The target is the divalent-cation tolerance protein CutA: MSDSNHDFCVVLTTTNDDENKHAIIKALLSKQLAACIQEIPMTSHYVWQEEVCHDSETLLVIKSKKSLYTLVEESIRELHNYEVPQIVQLDIAAGFQPYLSWIAANTLETQKH

The starting nanobody, numbered sequentially along the chain: QVQLVESGGGLVQAGGSLRLSCTASGRTSSIGRMAWFRQAPGKEREFLATVRLSLDRTYYMDSVKGRFTISRDKGKNTVYLQMDSLKPEDTAVYYCTANLKEPRSTRYWGQGTQVTVSS

In silico complex, binder last:
């Protein structure tokens, strides 16, 4: 098995709805698409219809493998209440190996499934 | 700006079926997603199923997958929840929700409809 530092990622997504947040978390964990999800309250600033807006959101920091990203993205898309939500992958360039191994142990194997 | 009215609840024996309806009114063309939740007495509200209207894509939580089916009638702005193989633990108030398409979408809630499954 290849559990190098380059196999792992963090996926970021944000939502303004507690019900949507809980649905996303439950779906990703129950499908073993993420080993751990951290939630961080935040304020987002953006432009909408030519006005600068801001609102309170929760950032989800999703610990997973790069091989699962497409499934993570699809699961979030199916549940997310925004039409165009933030869903981005950040590669883990280096990590504490026992923690990375723990991520692999708690997520789906990416064989033919 | 969106009002949701659920109907179709009632008393049913275990193993039976019910079909819930949720009719939307108001700014229905702005709705992007509809969903069903339930809340049993003394328990937290539970998400069940959702449909993204633009894609006609559905998603079900494992607790109801295979027993419940969400569907819609575009002509009547109505979403349905077909509930089969009902169990006493399905007893709850069932809520319909909607989110608008816009990025800062607020979730709208219906008043709820009671479903009681007797043993």
């Amino acid at each position: 098995m290849s559990d190098s530092n380059h196999d792992f990622c963090v996926v970021l997504t944000t939502t303004n709805d507690d019900e949507n947040k809980h649905a996303i978390i439950k779906a990703l964990l129950s499908k073993q698409l993420a080993a751990c999800i951290q939630e961080i309250p935040m304020t987002s600033h953006y432009v909408w219809q030519e006005e600068v807006c801001h609102d309170s959101e929760t950032l989800l920091v999703i610990k997973s493998k790069k091989s699962l990203y497409t499934l993570v993205e699809e699961s979030i898309r199916e549940l997310h209440n925004y039409e165009v939500p933030q869903i981005v992958q950040l590669d883990i360039a280096a990590g504490f190996q026992p923690y990375l191994s723990w991520i692999a142990a708690n997520t789906l194997e990416t064989q033919k499934h | 700006q969106v009002q949701l009215v659920e109907s179709g609840g009632g008393l049913v024996q275990a193993g039976g079926s019910l079909r819930l309806s949720c009719t939307a009114s108001g700014r229905t063309s702005s709705i992007g997603r509809m969903a069903w939740f339930r809340q049993a007495p003394g328990k937290e509200r539970e998400f069940l199923a959702t449909v993204r209207l633009s894609l006609d894509r559905t998603y079900y939580m494992d607790s109801v997958k295979g027993r419940f089916t969400i569907s819609r009638d575009k002509g009547k702005n109505t979403v349905y929840l077909q509930m089969d193989s009902l169990k006493p633990e399905d007893t709850a108030v069932y809520y319909c929700t909607a989110n608008l398409k816009e990025p800062r979408s607020t979730r709208y809630w219906g008043q709820g409809t009671q479903v009681t499954v007797s043993s």

All structures and binding outcomes here come from computation, and none has been measured.

The first variant changes the binder's arginine 33 to lysine, asparagine 99 to valine, proline 103 to leucine and arginine 104 to lysine, and it is predicted to bind better than the start. In CDR3, Lys104 keeps the arginine's contact with target Tyr46, adds Tyr82, and forms salt bridges with Asp55 and Glu57. Leu103 and Val99 inherit contacts with target Trp48 and Asn81, respectively. In CDR1, Lys33 still hydrogen-bonds to the target backbone at Arg77, Glu78 and His80, but stops touching Leu79. The new charge pairing is a plausible source of the gain, though no replacement is tested alone. This design becomes the incumbent.

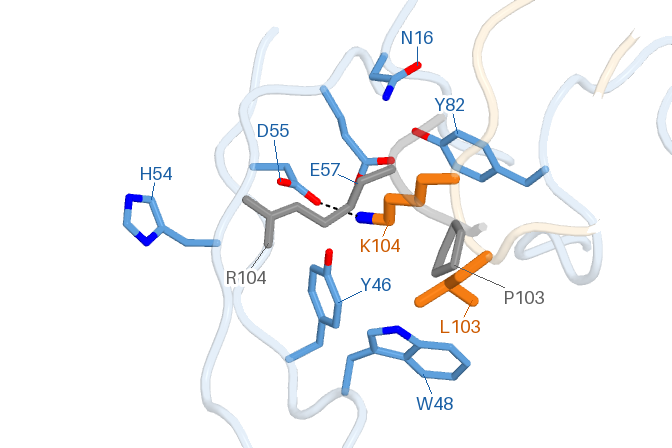
Arginine 104 to lysine and proline 103 to leucine near target Tyr46, Trp48, Asp55 and Glu57, with old side chains gray, new ones orange and target residues blue. Each close-up shows one of several predicted models, with close polar atoms joined by dashes; some don't hold up in repeat predictions, and the text doesn't count them.

Compared with the incumbent, a binder carrying threonine 50 to serine, tyrosine 59 to tryptophan, serine 105 to glutamine and arginine 107 to isoleucine shows a large predicted loss of affinity. It cannot be placed reliably, so its contacts are unknown. In the incumbent's CDR2, Thr50 rests on target Glu78, while Tyr59 lies against Lys31, Glu74 and Glu78 and hydrogen-bonds to Ser75. Tryptophan lacks the tyrosine's hydroxyl, which may matter. The incumbent stays.

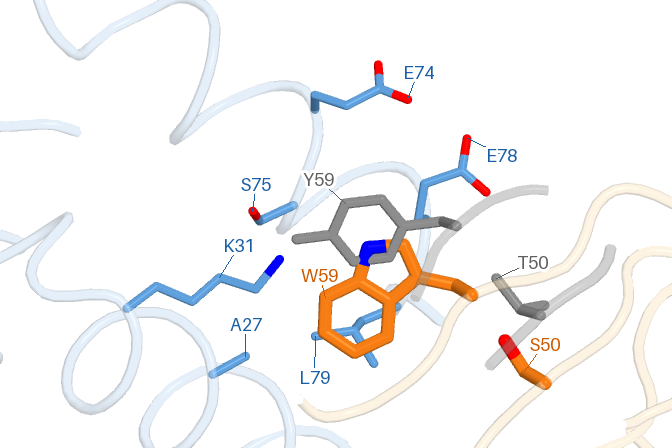
Tyrosine 59 to tryptophan and threonine 50 to serine, with target Lys31, Ser75 and Glu78.

When arginine 57 to serine, leucine 103 to glutamine, serine 105 to aspartate and arginine 107 to lysine are introduced, the modelled complex is far weaker, with no dependable binding geometry. Serine cannot reproduce the salt bridge from binder Arg57 to target Glu78, and lysine may not preserve Arg107's hydrogen bonds to target Asn81 and the Leu79 backbone. These replacements are dropped.

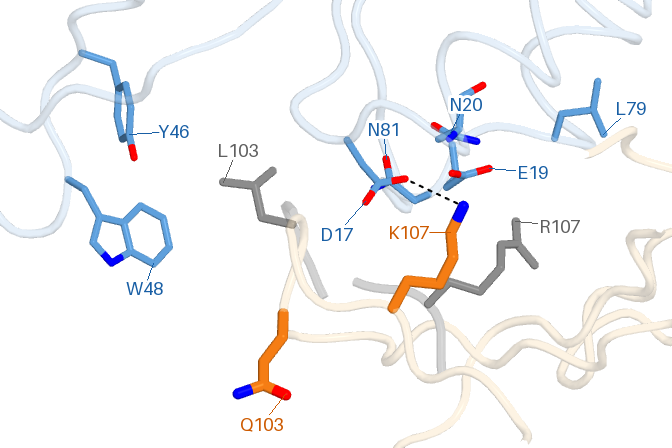
Arginine 107 to lysine and leucine 103 to glutamine, with target Trp48, Leu79 and Asn81.

With leucine 103 to glutamate and serine 105 to isoleucine, the predicted grip is much looser than before, and the binder's placement is uncertain. Glutamate puts a charge where leucine covered target Trp48, probably a poor match for that ring. Binder Ser105 only grazes target Asn81 and Tyr82, but a bulkier residue there could also interfere. Neither is kept.

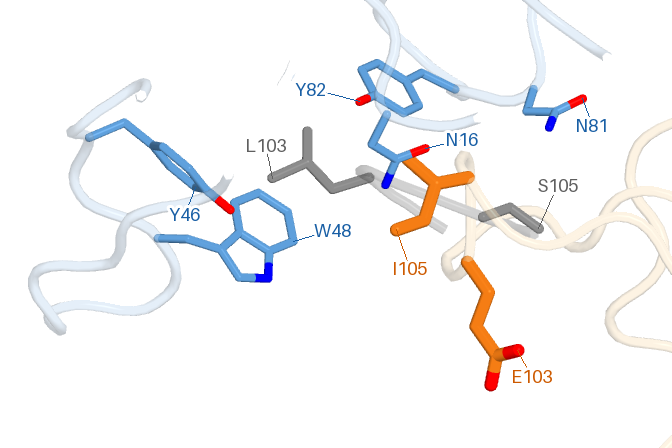
Serine 105 to isoleucine and leucine 103 to glutamate, overlaid on the incumbent's pose near target Trp48, Asn81 and Tyr82.

Carrying threonine 50 to phenylalanine, arginine 57 to phenylalanine, leucine 103 to tyrosine and serine 105 to asparagine, the nanobody is expected to be a far weaker binder. No trustworthy complex emerges. Binder Thr50 and Arg57 both meet target Glu78, so phenylalanines there may crowd the carboxylate while removing its charge partner. The incumbent is unchanged.

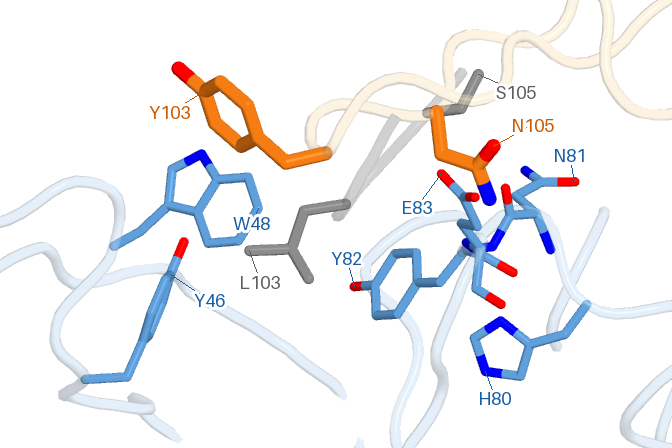
Leucine 103 to tyrosine and serine 105 to asparagine, superimposed on the incumbent's pose beside target Tyr46, Trp48 and Asn81.

The variant with tyrosine 59 to tryptophan, valine 99 to alanine, leucine 103 to asparagine and serine 105 to proline is predicted to bind much worse, and its position is unresolved. Alanine offers target Asn81 less surface, asparagine offers Trp48 a polar partner, and proline constrains CDR3. Any of these, or the larger ring at 59, could be responsible, and all are discarded.

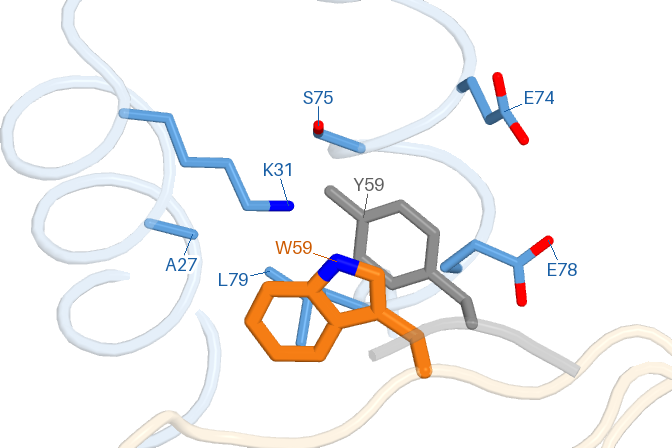
Tyrosine 59 to tryptophan among target Lys31, Glu74, Ser75 and Glu78.

Against the incumbent, lysine 33 to histidine with tyrosine 59 to histidine brings a steep fall in computed affinity, leaving no credible model. Binder Lys33 bonds to the backbone where a target helix ends, a place where exposed carbonyls generally welcome a positive charge. Histidine is shorter and mostly neutral, and at 59 it may also fall short of target Ser75. The incumbent stands.

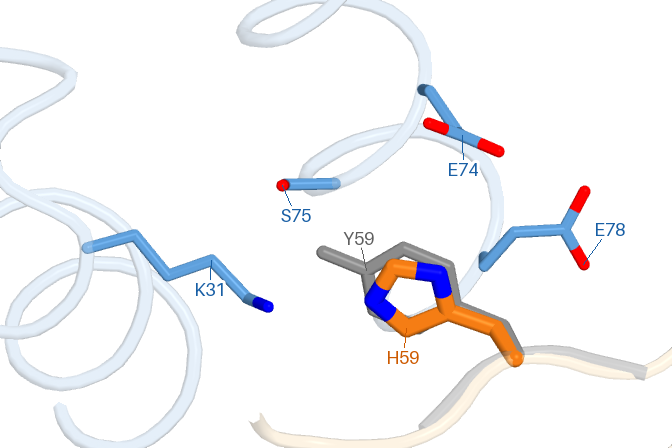
Tyrosine 59 to histidine, laid onto the incumbent's pose by target Lys31, Ser75 and Glu78.

Once lysine 33 to glutamine, tyrosine 59 to serine, leucine 103 to tryptophan and lysine 104 to leucine are in place, the predicted complex is much weaker and poorly defined. The binder gives up the charge facing the target's helix end, the ring on that helix, and the partner of target Asp55 and Glu57. These losses obscure what tryptophan does at 103. Nothing carries forward.

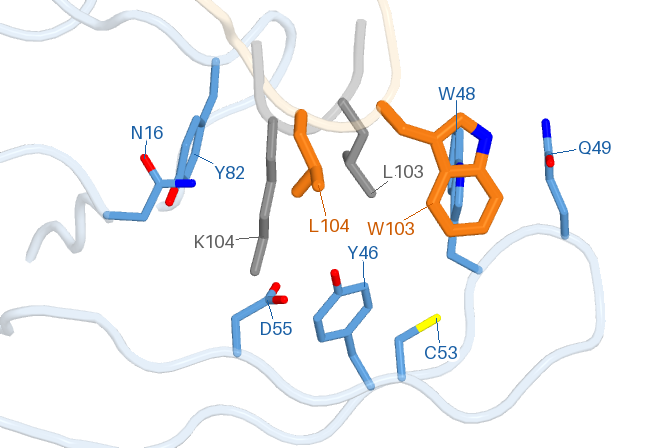
Lysine 104 to leucine and leucine 103 to tryptophan, placed on the incumbent's pose near target Tyr46, Trp48 and Asp55.

After lysine 33 to histidine, threonine 50 to serine, lysine 101 to glycine and threonine 106 to serine, the modelled hold is far looser, with no convincing placement. Binder Lys101 and Thr106 only brush target Glu83 and Asn81, respectively. Suspicion therefore falls again on losing Lys33's backbone bonds, although glycine could also loosen CDR3. The variant is set aside.

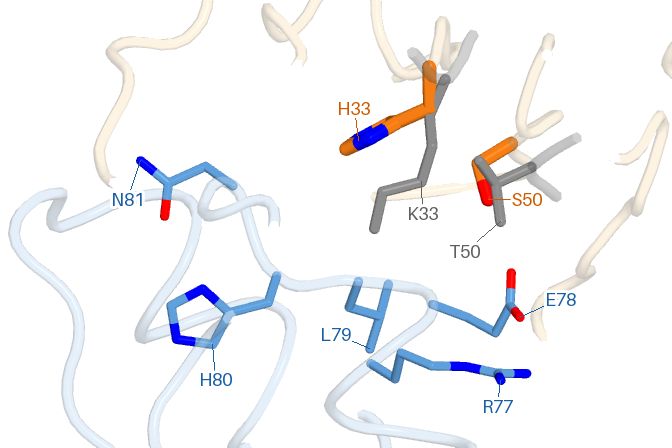
Lysine 33 to histidine and threonine 50 to serine, with target Arg77, Glu78 and His80.

With tyrosine 59 to leucine, lysine 101 to proline, lysine 104 to isoleucine and arginine 107 to valine, the design is expected to be a much weaker binder. Its orientation cannot be settled. Hydrocarbon side chains cannot supply the hydrogen bonds to target Ser75 and Asn81 or the salt bridges to Asp55 and Glu57, which may explain the fall. The incumbent remains.

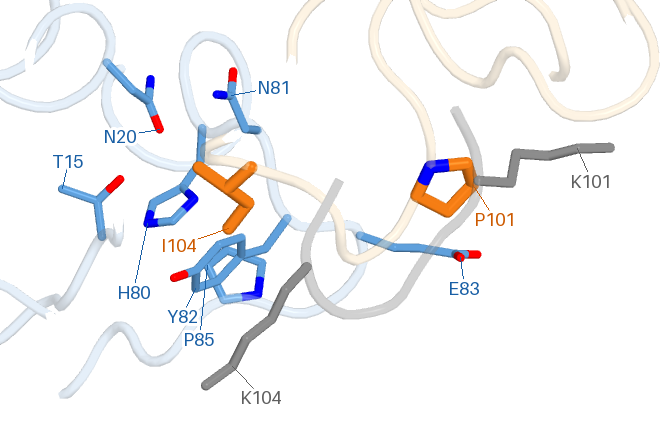
Lysine 104 to isoleucine and lysine 101 to proline, overlaid on the incumbent's pose near target Asn81, Tyr82 and Glu83.

Changing serine 105 to asparagine and arginine 107 to leucine gives far worse predicted binding and no reliable complex. Leucine cannot make the arginine's hydrogen bonds to target Leu79 and Asn81. However, every variant so far that alters binder Ser105 also fares badly, so the cause is ambiguous. Both replacements are dropped.

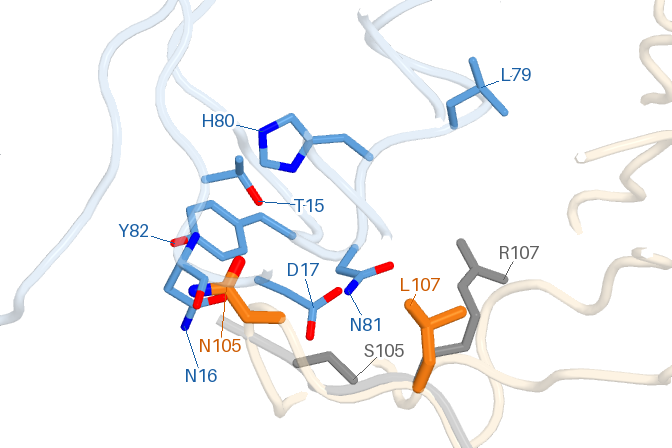
Serine 105 to asparagine and arginine 107 to leucine, superimposed on the incumbent's pose beside target Leu79, Asn81 and Tyr82.

Relative to the incumbent, a binder with threonine 50 to arginine, arginine 57 to lysine, valine 99 to proline and lysine 104 to glycine loses much of its predicted affinity and has no clear placement. Glycine removes the side chain that spans target Tyr46, Tyr82, Asp55 and Glu57, and proline may distort CDR3. The CDR2 changes beside target Glu78 cannot be judged separately. None is retained.

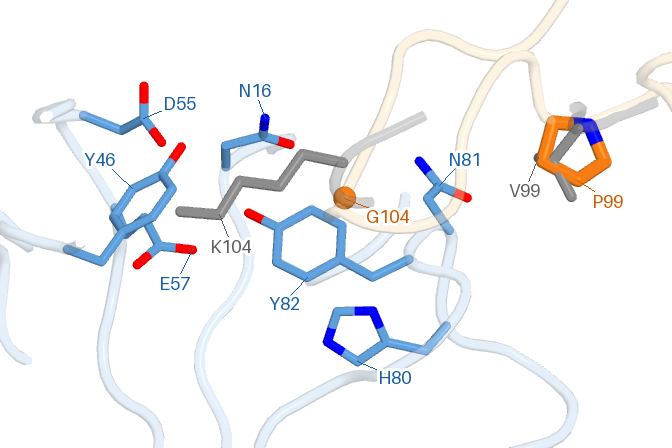
Lysine 104 to glycine and valine 99 to proline, laid onto the incumbent's pose near target Asp55, Glu57 and Asn81.

When glutamate 102 to aspartate and leucine 103 to methionine are introduced, the computed complex is weaker. Met103 touches target Tyr46 as well as Trp48, but Asp102 loses the backbone-to-backbone hydrogen bond with target Glu83. Binder Lys33 also shifts from target Arg77 and Glu78 toward Leu79 and Asn81. The disturbed backbone bonding may outweigh the added packing, and the incumbent stays.

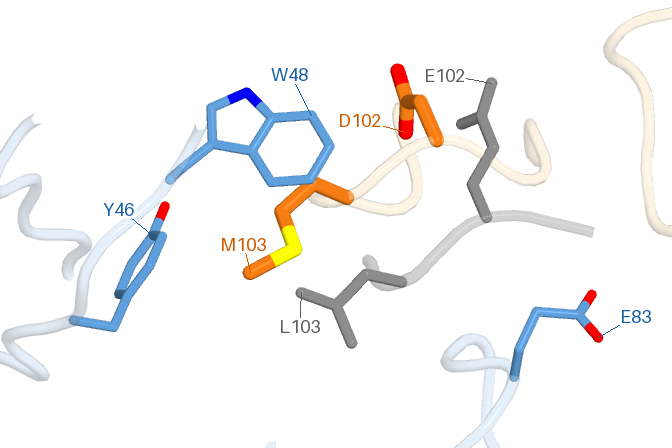
Leucine 103 to methionine and glutamate 102 to aspartate, with target Tyr46, Trp48 and Glu83.

The grip of the variant with leucine 103 to valine and serine 105 to threonine is predicted to be far looser, and no dependable arrangement is found. Valine has less reach toward target Trp48, and both new residues branch next to the backbone, possibly reshaping CDR3. The old contacts alone hardly explain so large a loss. Neither is kept.

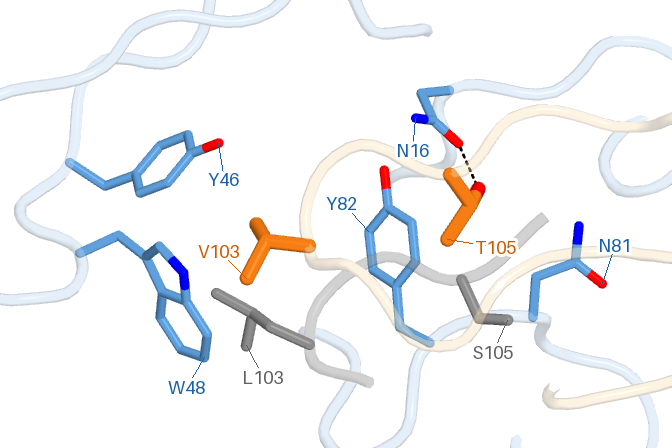
Leucine 103 to valine and serine 105 to threonine near target Trp48, Asn81 and Tyr82.

Carrying arginine 57 to lysine and leucine 103 to phenylalanine, the nanobody is predicted to be a stronger binder than the incumbent. Phe103 lies against both target Tyr46 and Trp48, where leucine met only Trp48. Lys57 moves the salt bridge from target Glu78 to Glu74 and escapes the arginine's proximity to the like-charged target Arg77, while binder Arg52 now pairs with Glu78. Aromatic packing and better-distributed charges could each contribute. This variant is the new incumbent.

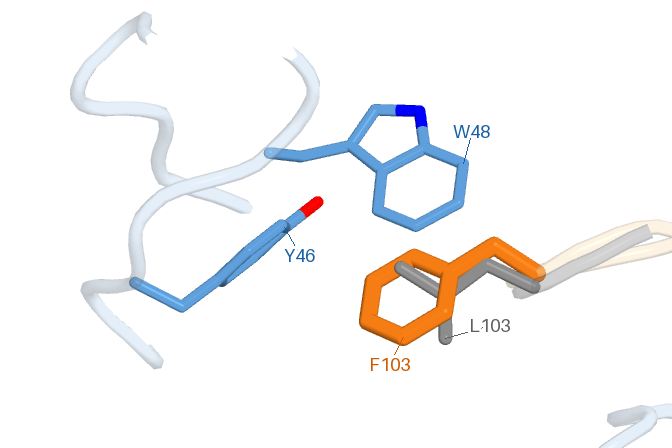
Leucine 103 to phenylalanine beside target Tyr46 and Trp48.

The variant with aspartate 56 to glycine and lysine 101 to alanine is predicted to bind worse. Binder position 56 has no lasting target contact either way, while Ala101 only skims target Glu83, against which the lysine now rests. Binder Thr50 and Lys57 also lose packing on target Glu78 and Glu74, respectively, so glycine may be unsettling CDR2. The incumbent holds.

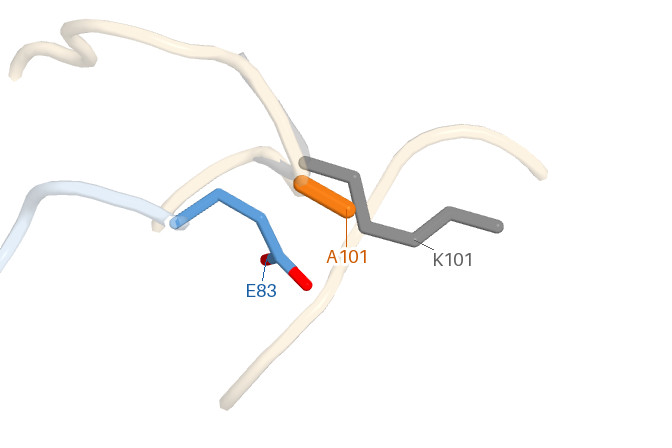
Lysine 101 to alanine next to target Glu83.

Compared with the incumbent, arginine 52 to proline, valine 99 to asparagine, lysine 101 to leucine and threonine 106 to leucine together cause a large loss of computed affinity, and the binder cannot be positioned with confidence. Arg52 sits close to target Arg77 but forms a salt bridge with Glu78. Proline cannot make that bridge and may bend CDR2. These replacements are discarded.

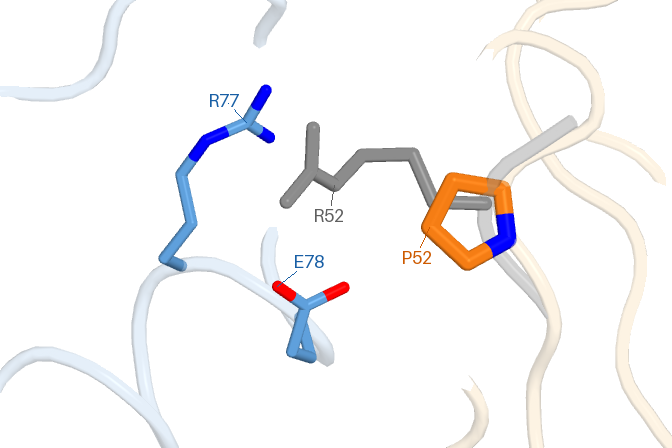
Arginine 52 to proline, overlaid on the incumbent's pose by target Arg77 and Glu78.

With glutamate 102 to phenylalanine and phenylalanine 103 to tyrosine, the modelled complex is weaker. Phe102 keeps the backbone bond to target Glu83. Tyr103 retains target Tyr46 and Trp48, and adds contact with Val84 and its own backbone bond to Glu83. The contacts do not explain the decline, and the incumbent stays.

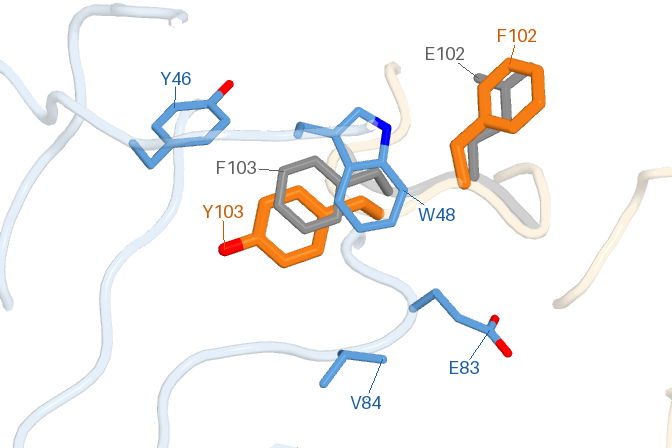
Phenylalanine 103 to tyrosine and glutamate 102 to phenylalanine, with target Tyr46, Trp48, Glu83 and Val84.

After arginine 52 to threonine, valine 99 to threonine, glutamate 102 to tyrosine and lysine 104 to valine, the predicted hold is much looser, with no credible placement. Target Glu78, Asp55 and Glu57 all lose their salt-bridge partners, which plausibly weakens both CDR2 and CDR3 at the interface. The variant is not kept.

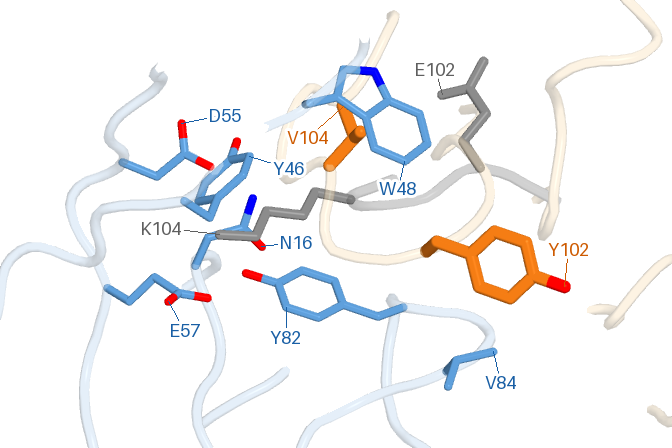
Lysine 104 to valine and glutamate 102 to tyrosine near target Tyr46, Asp55, Glu57 and Tyr82.

The best design overall differs from the start at Lys33, Lys57, Val99, Phe103 and Lys104. It is predicted to bind far better than the start, with moderate confidence in the modelled interface.

Its sequence is: QVQLVESGGGLVQAGGSLRLSCTASGRTSSIGKMAWFRQAPGKEREFLATVRLSLDKTYYMDSVKGRFTISRDKGKNTVYLQMDSLKPEDTAVYYCTAVLKEFKSTRYWGQGTQVTVSS

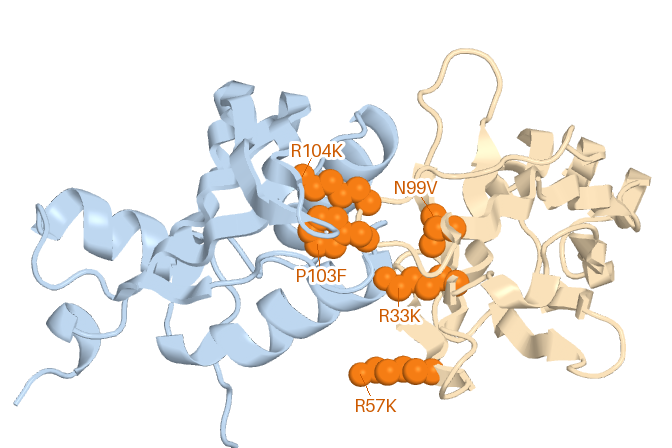
The whole final complex, with the target pale blue, the binder pale orange and side chains that differ from the start as orange spheres.

Along the target helix that carries Glu74 and Glu78, the predictions favor long, positive binder side chains: Lys57 for Glu74, Arg52 for Glu78, and Lys33 for the backbone at the helix end. Binder Tyr59 covers this helix and bonds to Ser75, with Thr50 against Glu78. From the framework, Phe47, Met61 and Trp109 add packing, and Asp62 pairs with target Lys31.

In CDR3, the predictions favor phenylalanine at 103 against target Tyr46 and Trp48, and lysine at 104, whose hydrocarbon stem can lie on Tyr46 and Tyr82 while its charge reaches Asp55 and Glu57. Binder Val99 and Arg107 meet target Asn81, while Lys101 and the backbone of Glu102 engage Glu83.

They disfavor removing those positive charges, replacing Tyr59 or Ser105, putting small or polar residues at 103, and introducing glycine or proline into the loops. Every replacement was tested alongside others, so these preferences are inferences, and added contacts alone do not guarantee better predicted binding.